The starting design was a 118-residue nanobody that sat against a helix and the neighbouring strands of the sulfurtransferase complex subunit TusB from Acinetobacter. All structures and effects were computed rather than measured, by comparing predicted interfaces.

Target sequence: MSEKTLYLVQSHFANTQSALSKLNQISTQQDSIVLMGDAVLAADSVQLKNTTQLYMLENDAELFASQPHTDIKIINYAEFSDLVLSFQRCISLK

Starting binder sequence: EVQLVESGGGLVQPGRSLTLSCAASGFTVSDYVMGWYRQAPGKQRELVAAIVNEFPVYADSVKGRFTISRDNAKNSIYLQMNSLRPEDTALYYCAADPNGYIREPDYWGQGTQVTVSS

Predicted structure:
């Protein structure tokens, strides 16, 4: 199998669109994305429209007042730990 | 030059505790993915615990017993090992990767032996 990367998008609110633009340039269909902190507010961004494996943590999901249009898996910390360990590398985007 | 120096290994009885330390130099520990790995005789090296973007993650075999931590002021990581079992006997390595690789990090220490036996 090709190498897969888990991207952790932790950008401050003002930087999130730049981080997602970079992600669109470098990610592949095998990669997964976790939106964290302020970045969850960009869950409906058009830059995420083609992402098939998109996640956010339960605690961060509480910041999101309405349902996102993008399919997003909400996970707890135990599931996050398992997810991280299923990838060969994890990269933070700020 | 990147260096990782492990310490704290030894011989202990089952059920006891040990703390491993890893002092890093040549880089800032918060900039790399860092973790603890172990290799028992005749087995492949396996991940024990890692710190990924401020989040500790653990192999199933050590969850609830081991705790990884990082001290940025001392540029070090630690592994607190409680409730040790004979199957925890292994050579324990500290490792680090600037590019986020968890399974096969680029930089390795020399290892510190942990032996759990009566």
């Amino acid at each position: 199998m090709s190498e897969k990367t888990l991207y952790l998008v932790q950008s401050h609110f003002a930087n999130t669109q730049s981080a997602l633009s970079k992600l669109n340039q470098i990610s592949t269909q095998q990669d997964s994305i976790v939106l964290m902190g302020d970045a969850v507010l960009a869950a409906d961004s058009v830059q995420l429209k083609n992402t098939t494996q998109l996640y956010m943590l339960e605690n961060d999901a509480e910041l999101f007042a309405s349902q996102p249009h993008t399919d997003i898996k909400i996970i707890n910390y135990a599931e996050f730990s398992d997810l991280v360990l299923s990838f060969q590398r994890c990269i933070s985007l700020k | 030059e990147v260096q990782l120096v492990e310490s704290g290994g030894g011989l202990v009885q089952p059920g006891r505790s040990l703390t491993l330390s890893c002092a890093a130099s040549g880089f800032t520990v918060s900039d790399y993915v860092m973790g603890w790995y172990r290799q028992a005789p005749g087995k492949q090296r396996e991940l024990v615990a890692a710190i990924v973007n401020e989040f500790p993650v653990y192999a199933d075999s050590v969850k609830g017993r081991f705790t990884i931590s990082r001290d940025n002021a001392k540029n070090s990581i630690y592994l607190q090992m409680n409730s040790l079992r004979p199957e925890d006997t292994a050579l324990y390595y500290c490792a680090a990767d600037p590019n986020g690789y968890i399974r096969e990090p680029d930089y390795w220490g020399q290892g510190t032996q942990v032996t759990v036996s009566s």

Residues were numbered sequentially along each chain, not by an antibody scheme. In the binder's CDR2, Val52, Phe55 and Val57 covered a largely hydrophobic target surface that included Met36, Phe80, Val84 and Leu85, while Asn53 hydrogen-bonded to target Gln10 and Ser92. In CDR3, Gly100 and Ile102 paired backbone to backbone with target Cys90 and Gln88, Tyr101 lay against target Glu3 and Arg89, and Arg103 hydrogen-bonded to the backbone of target Leu85. From the framework, Leu47 also touched Leu85, and Lys63 formed a salt bridge with target Asp82, close to the like charge of binder Asp60.

The mutation p.Asn53Asp in the binder, when compared with the starting design, produced tighter predicted binding. Aspartate gave up the contact with target Leu8 but kept the hydrogen bonds to Gln10 and Ser92 and added a salt bridge with Lys94, while binder Phe55 took over Leu8. The gain probably came from adding a complementary charge with little change of shape. The mutation was carried forward.

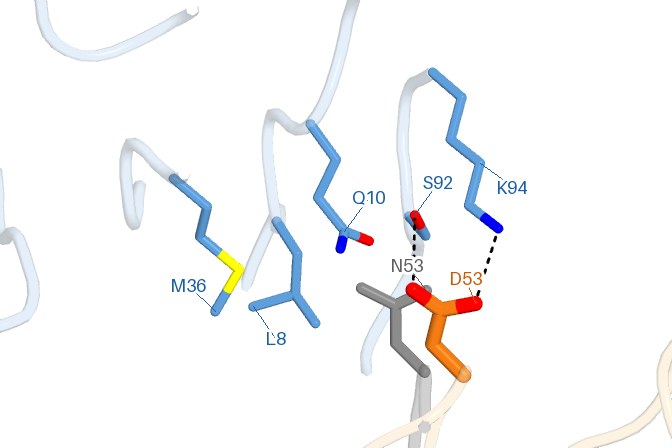
The p.Asn53Asp site, with the old side chain in gray, the new one in orange, and target residues including Gln10, Ser92 and Lys94 in blue. Only one of the repeated predictions is pictured each time, with dashes for its possible hydrogen bonds; the text goes by what most predictions agree on, which may be fewer bonds.

Predicted binding after p.Asp53Asn/p.Val57Thr/p.Tyr58Met was weaker than for the best design so far. The binder could not be placed reliably. These CDR2 mutations removed the charge facing target Lys94 and put a hydroxyl where valine had met Val84 and Leu85, but their effects could not be separated.

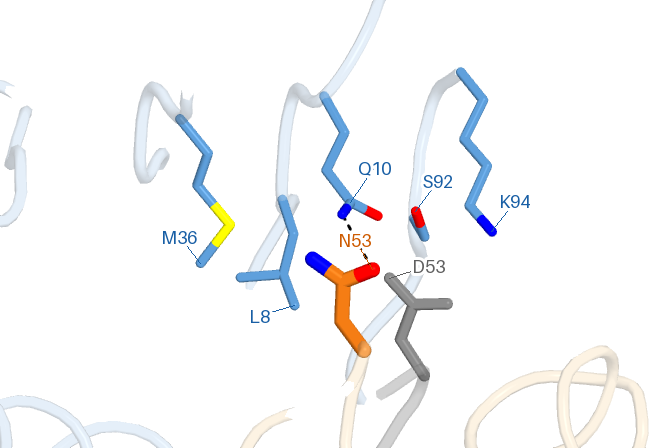
The p.Asp53Asn site, with target Gln10, Ser92 and Lys94.

Carrying p.Gly100Asp, the binder formed a modelled interaction with the target that was weaker than that of the best design so far. Aspartate touched target Ile91, but the glycine's backbone hydrogen bond with Cys90 disappeared, and CDR2 lost contacts with target Val84 and Leu8. A side chain here may have hindered the close approach of the backbones.

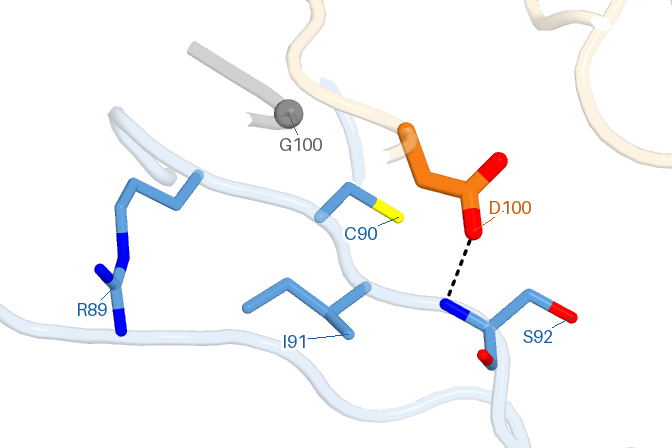
The p.Gly100Asp site beside target Arg89, Cys90 and Ile91.

Against the best design so far, p.Phe55Pro/p.Val57Tyr/p.Tyr58Lys produced much looser predicted binding. No dependable complex emerged. Proline removed the ring that had covered target Leu8, Met36 and Phe80, and tyrosine added bulk where Val57 had met the helix. Either could have disrupted CDR2, as could the new lysine.

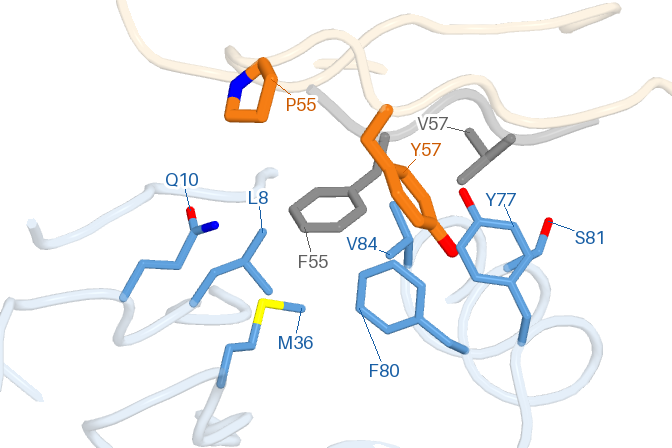
The p.Phe55Pro/p.Val57Tyr sites laid onto the earlier design's pose, with target Leu8, Met36, Phe80 and Val84.

Computed binding after p.Ile102Trp was weaker. Tryptophan spread over target Val84, Leu85, Phe87 and Arg89 and hydrogen-bonded to the backbones of Val84 and Phe87. However, the isoleucine's backbone pairing with Gln88 was lost, and binder Leu47 no longer touched Leu85. The new contacts apparently did not repay the disturbance caused by so large a ring.

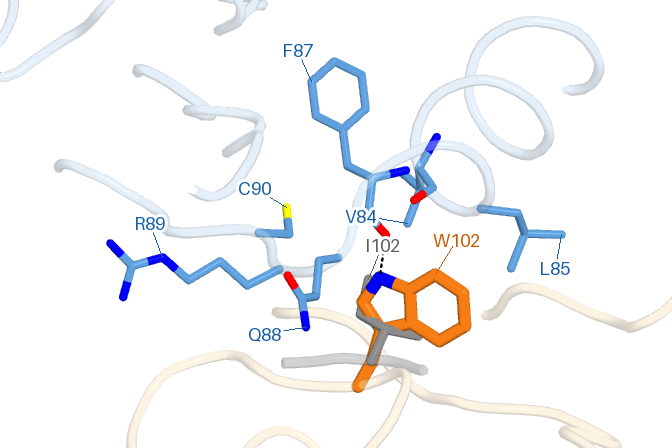
The p.Ile102Trp site among target Val84, Leu85, Phe87 and Gln88.

With p.Asp53Leu/p.Tyr58Phe/p.Asn99Trp, the binder's predicted interaction was weaker than that of the best design so far. Leu53 rested against target Leu8, Gln10 and Ser92 without the aspartate's hydrogen bonds or salt bridge. Phe58 gained a hydrogen bond from its backbone to target Ser81, and Trp99 only grazed the target. Losing the polar contacts was a plausible cause, although it was not isolated.

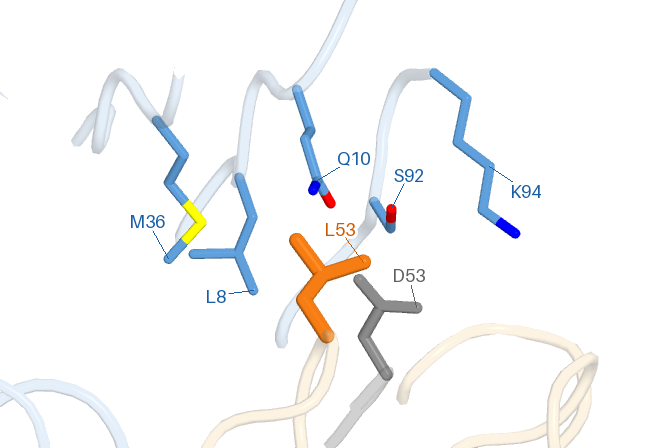
The p.Asp53Leu site, with target Leu8, Gln10, Ser92 and Lys94.

The mutation p.Val57Leu, when compared with the best design so far, produced roughly equivalent predicted binding. Leucine met target Ser81, Val84 and Leu85 as valine had, suggesting that this face of the helix accepted a slightly larger aliphatic group without benefiting from it. Valine was retained.

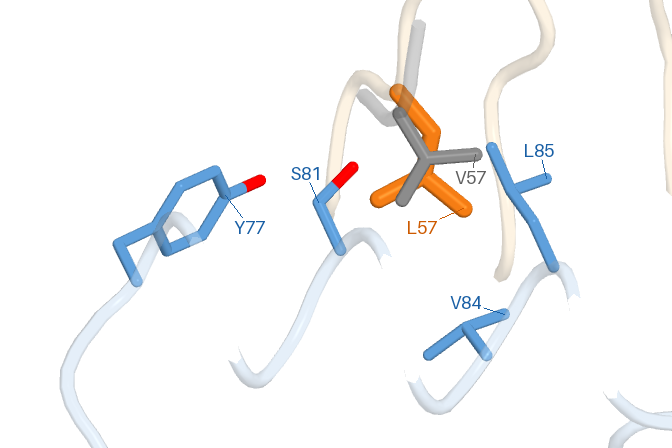
The p.Val57Leu site against target Ser81, Val84 and Leu85.

Modelled binding after p.Asp53Glu/p.Phe55Ser/p.Gly100Tyr was far weaker. The binder's position was too uncertain for contacts to be read. The design had lengthened the acid facing target Lys94, removed an aromatic ring from the hydrophobic patch and replaced the glycine paired with target Cys90, so no single mutation could be blamed.

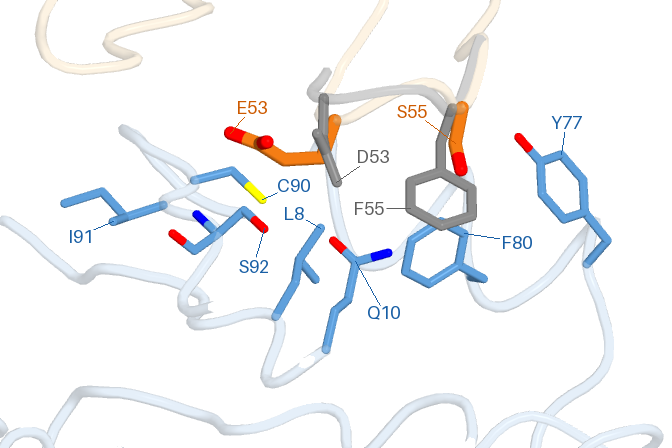
The p.Asp53Glu/p.Phe55Ser sites laid onto the earlier design's pose, with target Leu8, Gln10, Phe80 and Ser92.

Carrying p.Val52Leu/p.Tyr58His/p.Ile102Gln, the binder was predicted to interact far more weakly than the best design so far. It found no convincing placement. Binder Val52 and Ile102 had both leaned on target Val84, and enlarging one while making the other polar may have spoiled that packing. The histidine's part was unresolved.

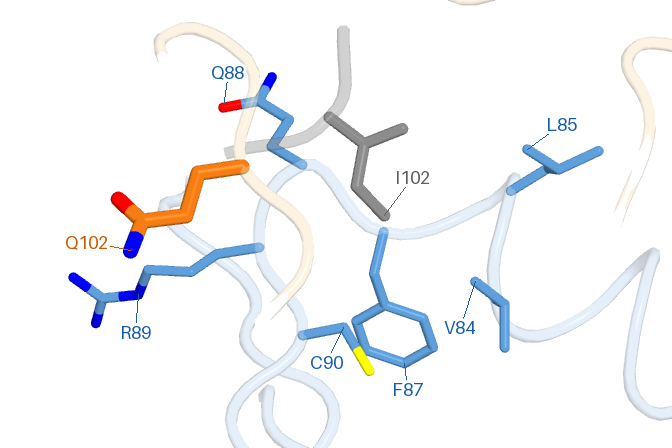
The p.Ile102Gln site, with target Val84, Gln88 and Cys90.

Relative to the best design so far, p.Val52Tyr/p.Asn99Glu/p.Tyr101Leu produced much looser computed binding. The geometry of the complex was again uncertain. Tyrosine may have been too large for the valine's place against target Val84 and Cys90, while leucine lacked the hydroxyl that Tyr101 had offered near target Glu3. Neither explanation was tested separately.

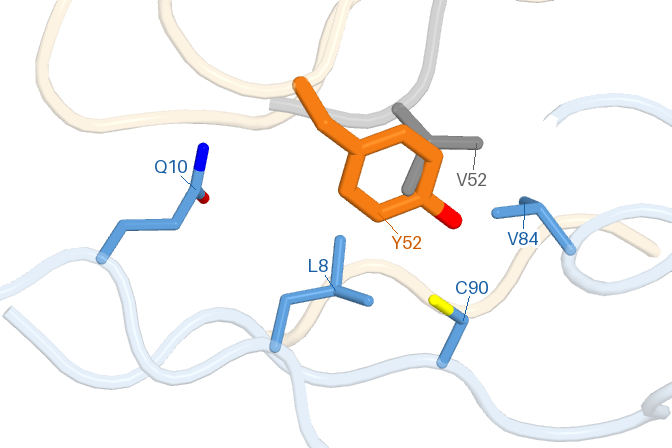
The p.Val52Tyr site, with target Leu8, Val84 and Cys90.

Binding after p.Asp53Glu alone was predicted to be weaker. Glutamate kept the salt bridge with target Lys94 but lay against Gln10 and Ser92 without hydrogen-bonding to them, and neighbouring CDR2 residues lost some packing. Charge therefore seemed insufficient, with the shorter aspartate better able to reach all these partners at once.

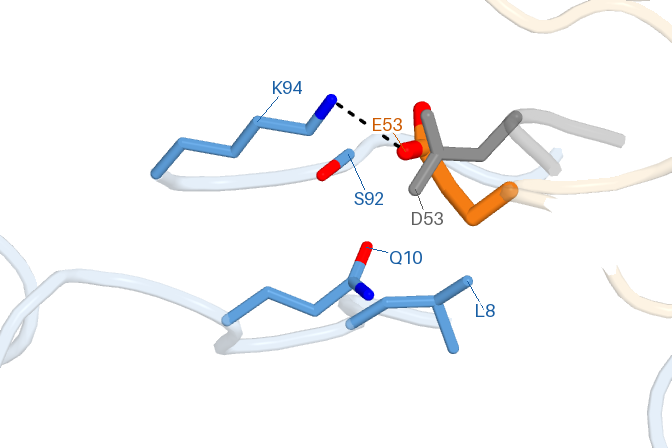
The p.Asp53Glu site among target Gln10, Ser92 and Lys94.

Bearing p.Val57Trp, the binder formed a modelled interaction far weaker than that of the best design so far. No reliable arrangement replaced the valine's fit against target Ser81, Val84 and Leu85. Since leucine had been tolerated, the indole probably exceeded the space available beside the helix.

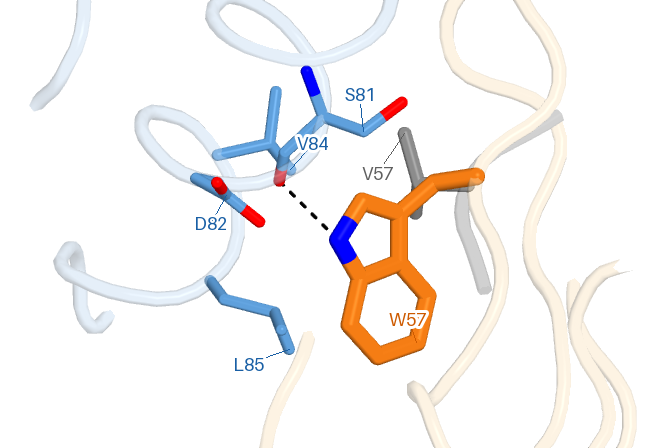
The p.Val57Trp site, with target Ser81, Asp82, Val84 and Leu85.

The mutation p.Ile102Thr, compared with the best design so far, produced much looser predicted binding. The binder could no longer be positioned with confidence. Threonine is branched like isoleucine but smaller and polar, which suggested that hydrophobic contact with target Val84 had helped hold CDR3 in register with target Gln88.

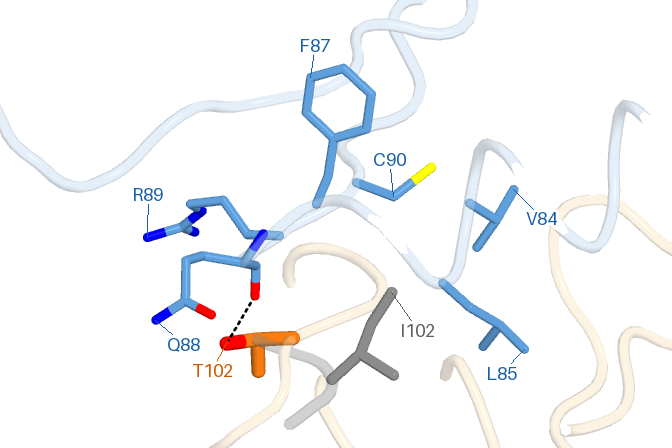
The p.Ile102Thr site beside target Val84, Phe87 and Gln88.

Computed binding after p.Arg103Tyr was stronger. Like arginine, tyrosine hydrogen-bonded to the backbone of target Leu85, but it also packed against that residue. An aromatic ring probably suited this hydrophobic end of the helix better than a flexible, charged chain. The mutation joined Asp53 in the best design so far.

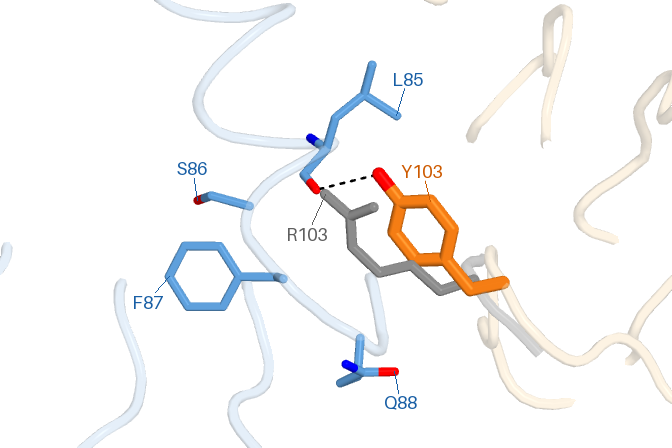
The p.Arg103Tyr site, with target Leu85, Ser86, Phe87 and Gln88.

Carrying p.Tyr58His/p.Asn99Asp/p.Ile102Leu, the binder formed a predicted interaction that was stronger than that of the best design so far. The backbone of His58 hydrogen-bonded to target Ser81, which tyrosine had only brushed, and Leu102 preserved the contacts with target Val84 and Gln88. Asp99 remained peripheral, although its charge may have complemented nearby target Arg89. Elsewhere, binder Asp53 gained further hydrogen bonding to Ser92, Phe55 reached target Gln10, and Val52 lost contact with Val84. The gain could not be assigned to any one mutation, and all three were kept.

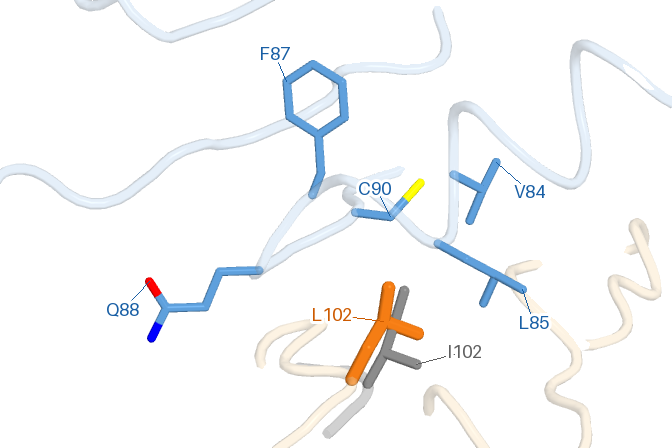
The p.Ile102Leu site among target Val84, Gln88 and Cys90.

Set against this new best design, p.Tyr103Met produced looser modelled binding. Methionine lay against target Gln88 and gave up both the packing and the hydrogen bond at Leu85. Hydrophobic character alone thus seemed unable to reproduce the tyrosine's fit.

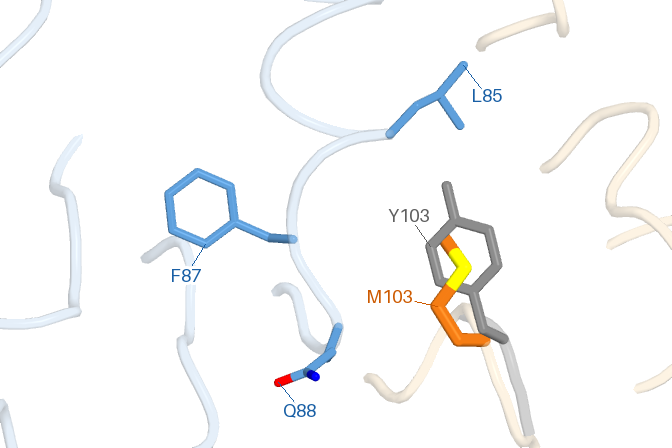
The p.Tyr103Met site, with target Leu85, Phe87 and Gln88.

Predicted binding after p.Pro56Val was weaker. The proline's backbone had hydrogen-bonded to target Tyr77, whereas valine made no consistent contact, and the bond from binder His58 to target Ser81 also vanished. The rigid proline ring may have held the CDR2 backbone in a shape that presented both groups to the helix.

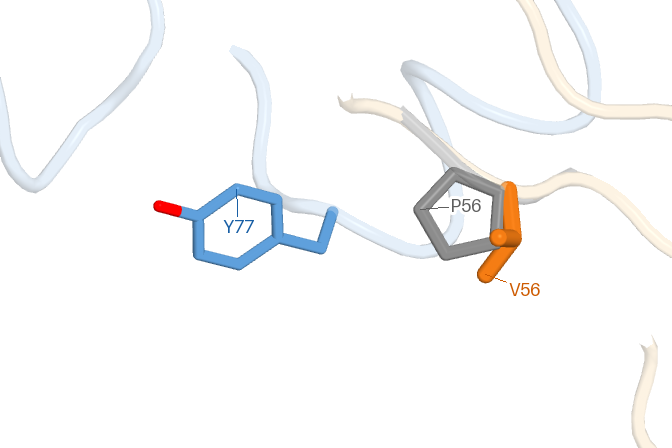
The p.Pro56Val site beside target Tyr77.

With p.Ala59Tyr, the binder's computed interaction was weaker than that of the best design so far. Both alanine and tyrosine at this CDR2 position scarcely reached target Leu85, so local contacts did not explain the result. Binder Asp53 lost some hydrogen bonding to target Ser92, possibly through an indirect shift of the loop.

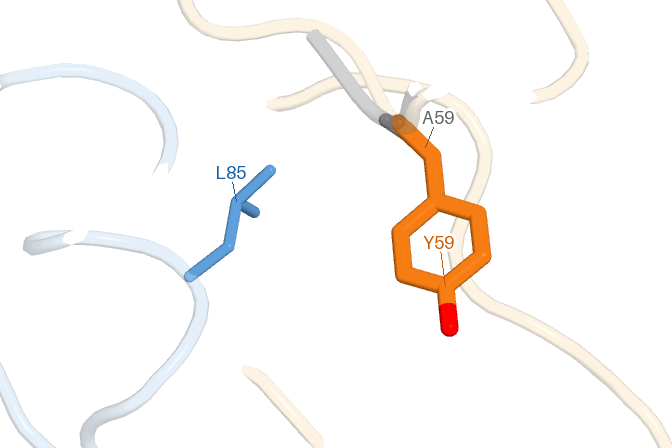
The p.Ala59Tyr site beside target Leu85.

The best design overall carried p.Asn53Asp/p.Tyr58His/p.Asn99Asp/p.Ile102Leu/p.Arg103Tyr. Its predicted binding was far stronger than that of the starting design, although its interface was modelled with only moderate confidence.

Final binder sequence: EVQLVESGGGLVQPGRSLTLSCAASGFTVSDYVMGWYRQAPGKQRELVAAIVDEFPVHADSVKGRFTISRDNAKNSIYLQMNSLRPEDTALYYCAADPDGYLYEPDYWGQGTQVTVSS

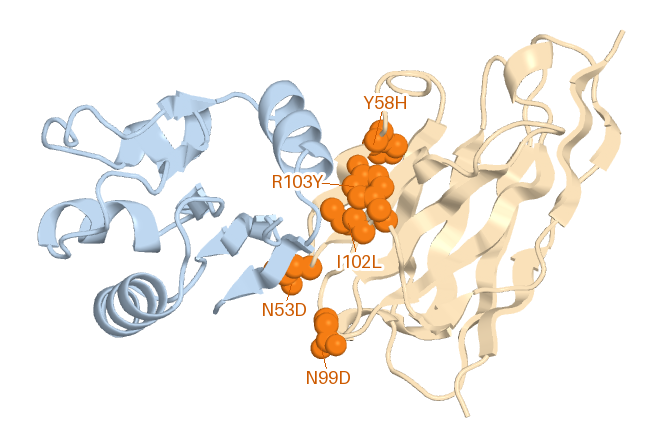
The whole final complex, with the target in pale blue, the binder in pale orange and the side chains that differed from the start as orange spheres.

Taken together, the predictions favoured a binder that combined closely fitted hydrophobic packing with backbone hydrogen bonds. In CDR2, they favoured aspartate at 53, whose length and charge suited target Gln10, Ser92 and Lys94, along with proline at 56, valine or leucine at 57 against the helix, and alanine over tyrosine at 59. Val52 and Phe55 covered target Cys90 and the patch around Met36 and Phe80, although they, like Tyr101, were only replaced alongside other residues. In CDR3, the predictions favoured glycine at 100 for pairing with target Cys90, a medium aliphatic residue at 102 against Val84, and tyrosine at 103 on Leu85. Binder His58 and Asp99 were supported only together with Leu102. The changes to avoid, on the same computed evidence, were tryptophan at 57 or 102, a small polar residue at 102, a longer acid at 53, methionine at 103, and replacements that cost the backbone hydrogen bonds at 56 or 100.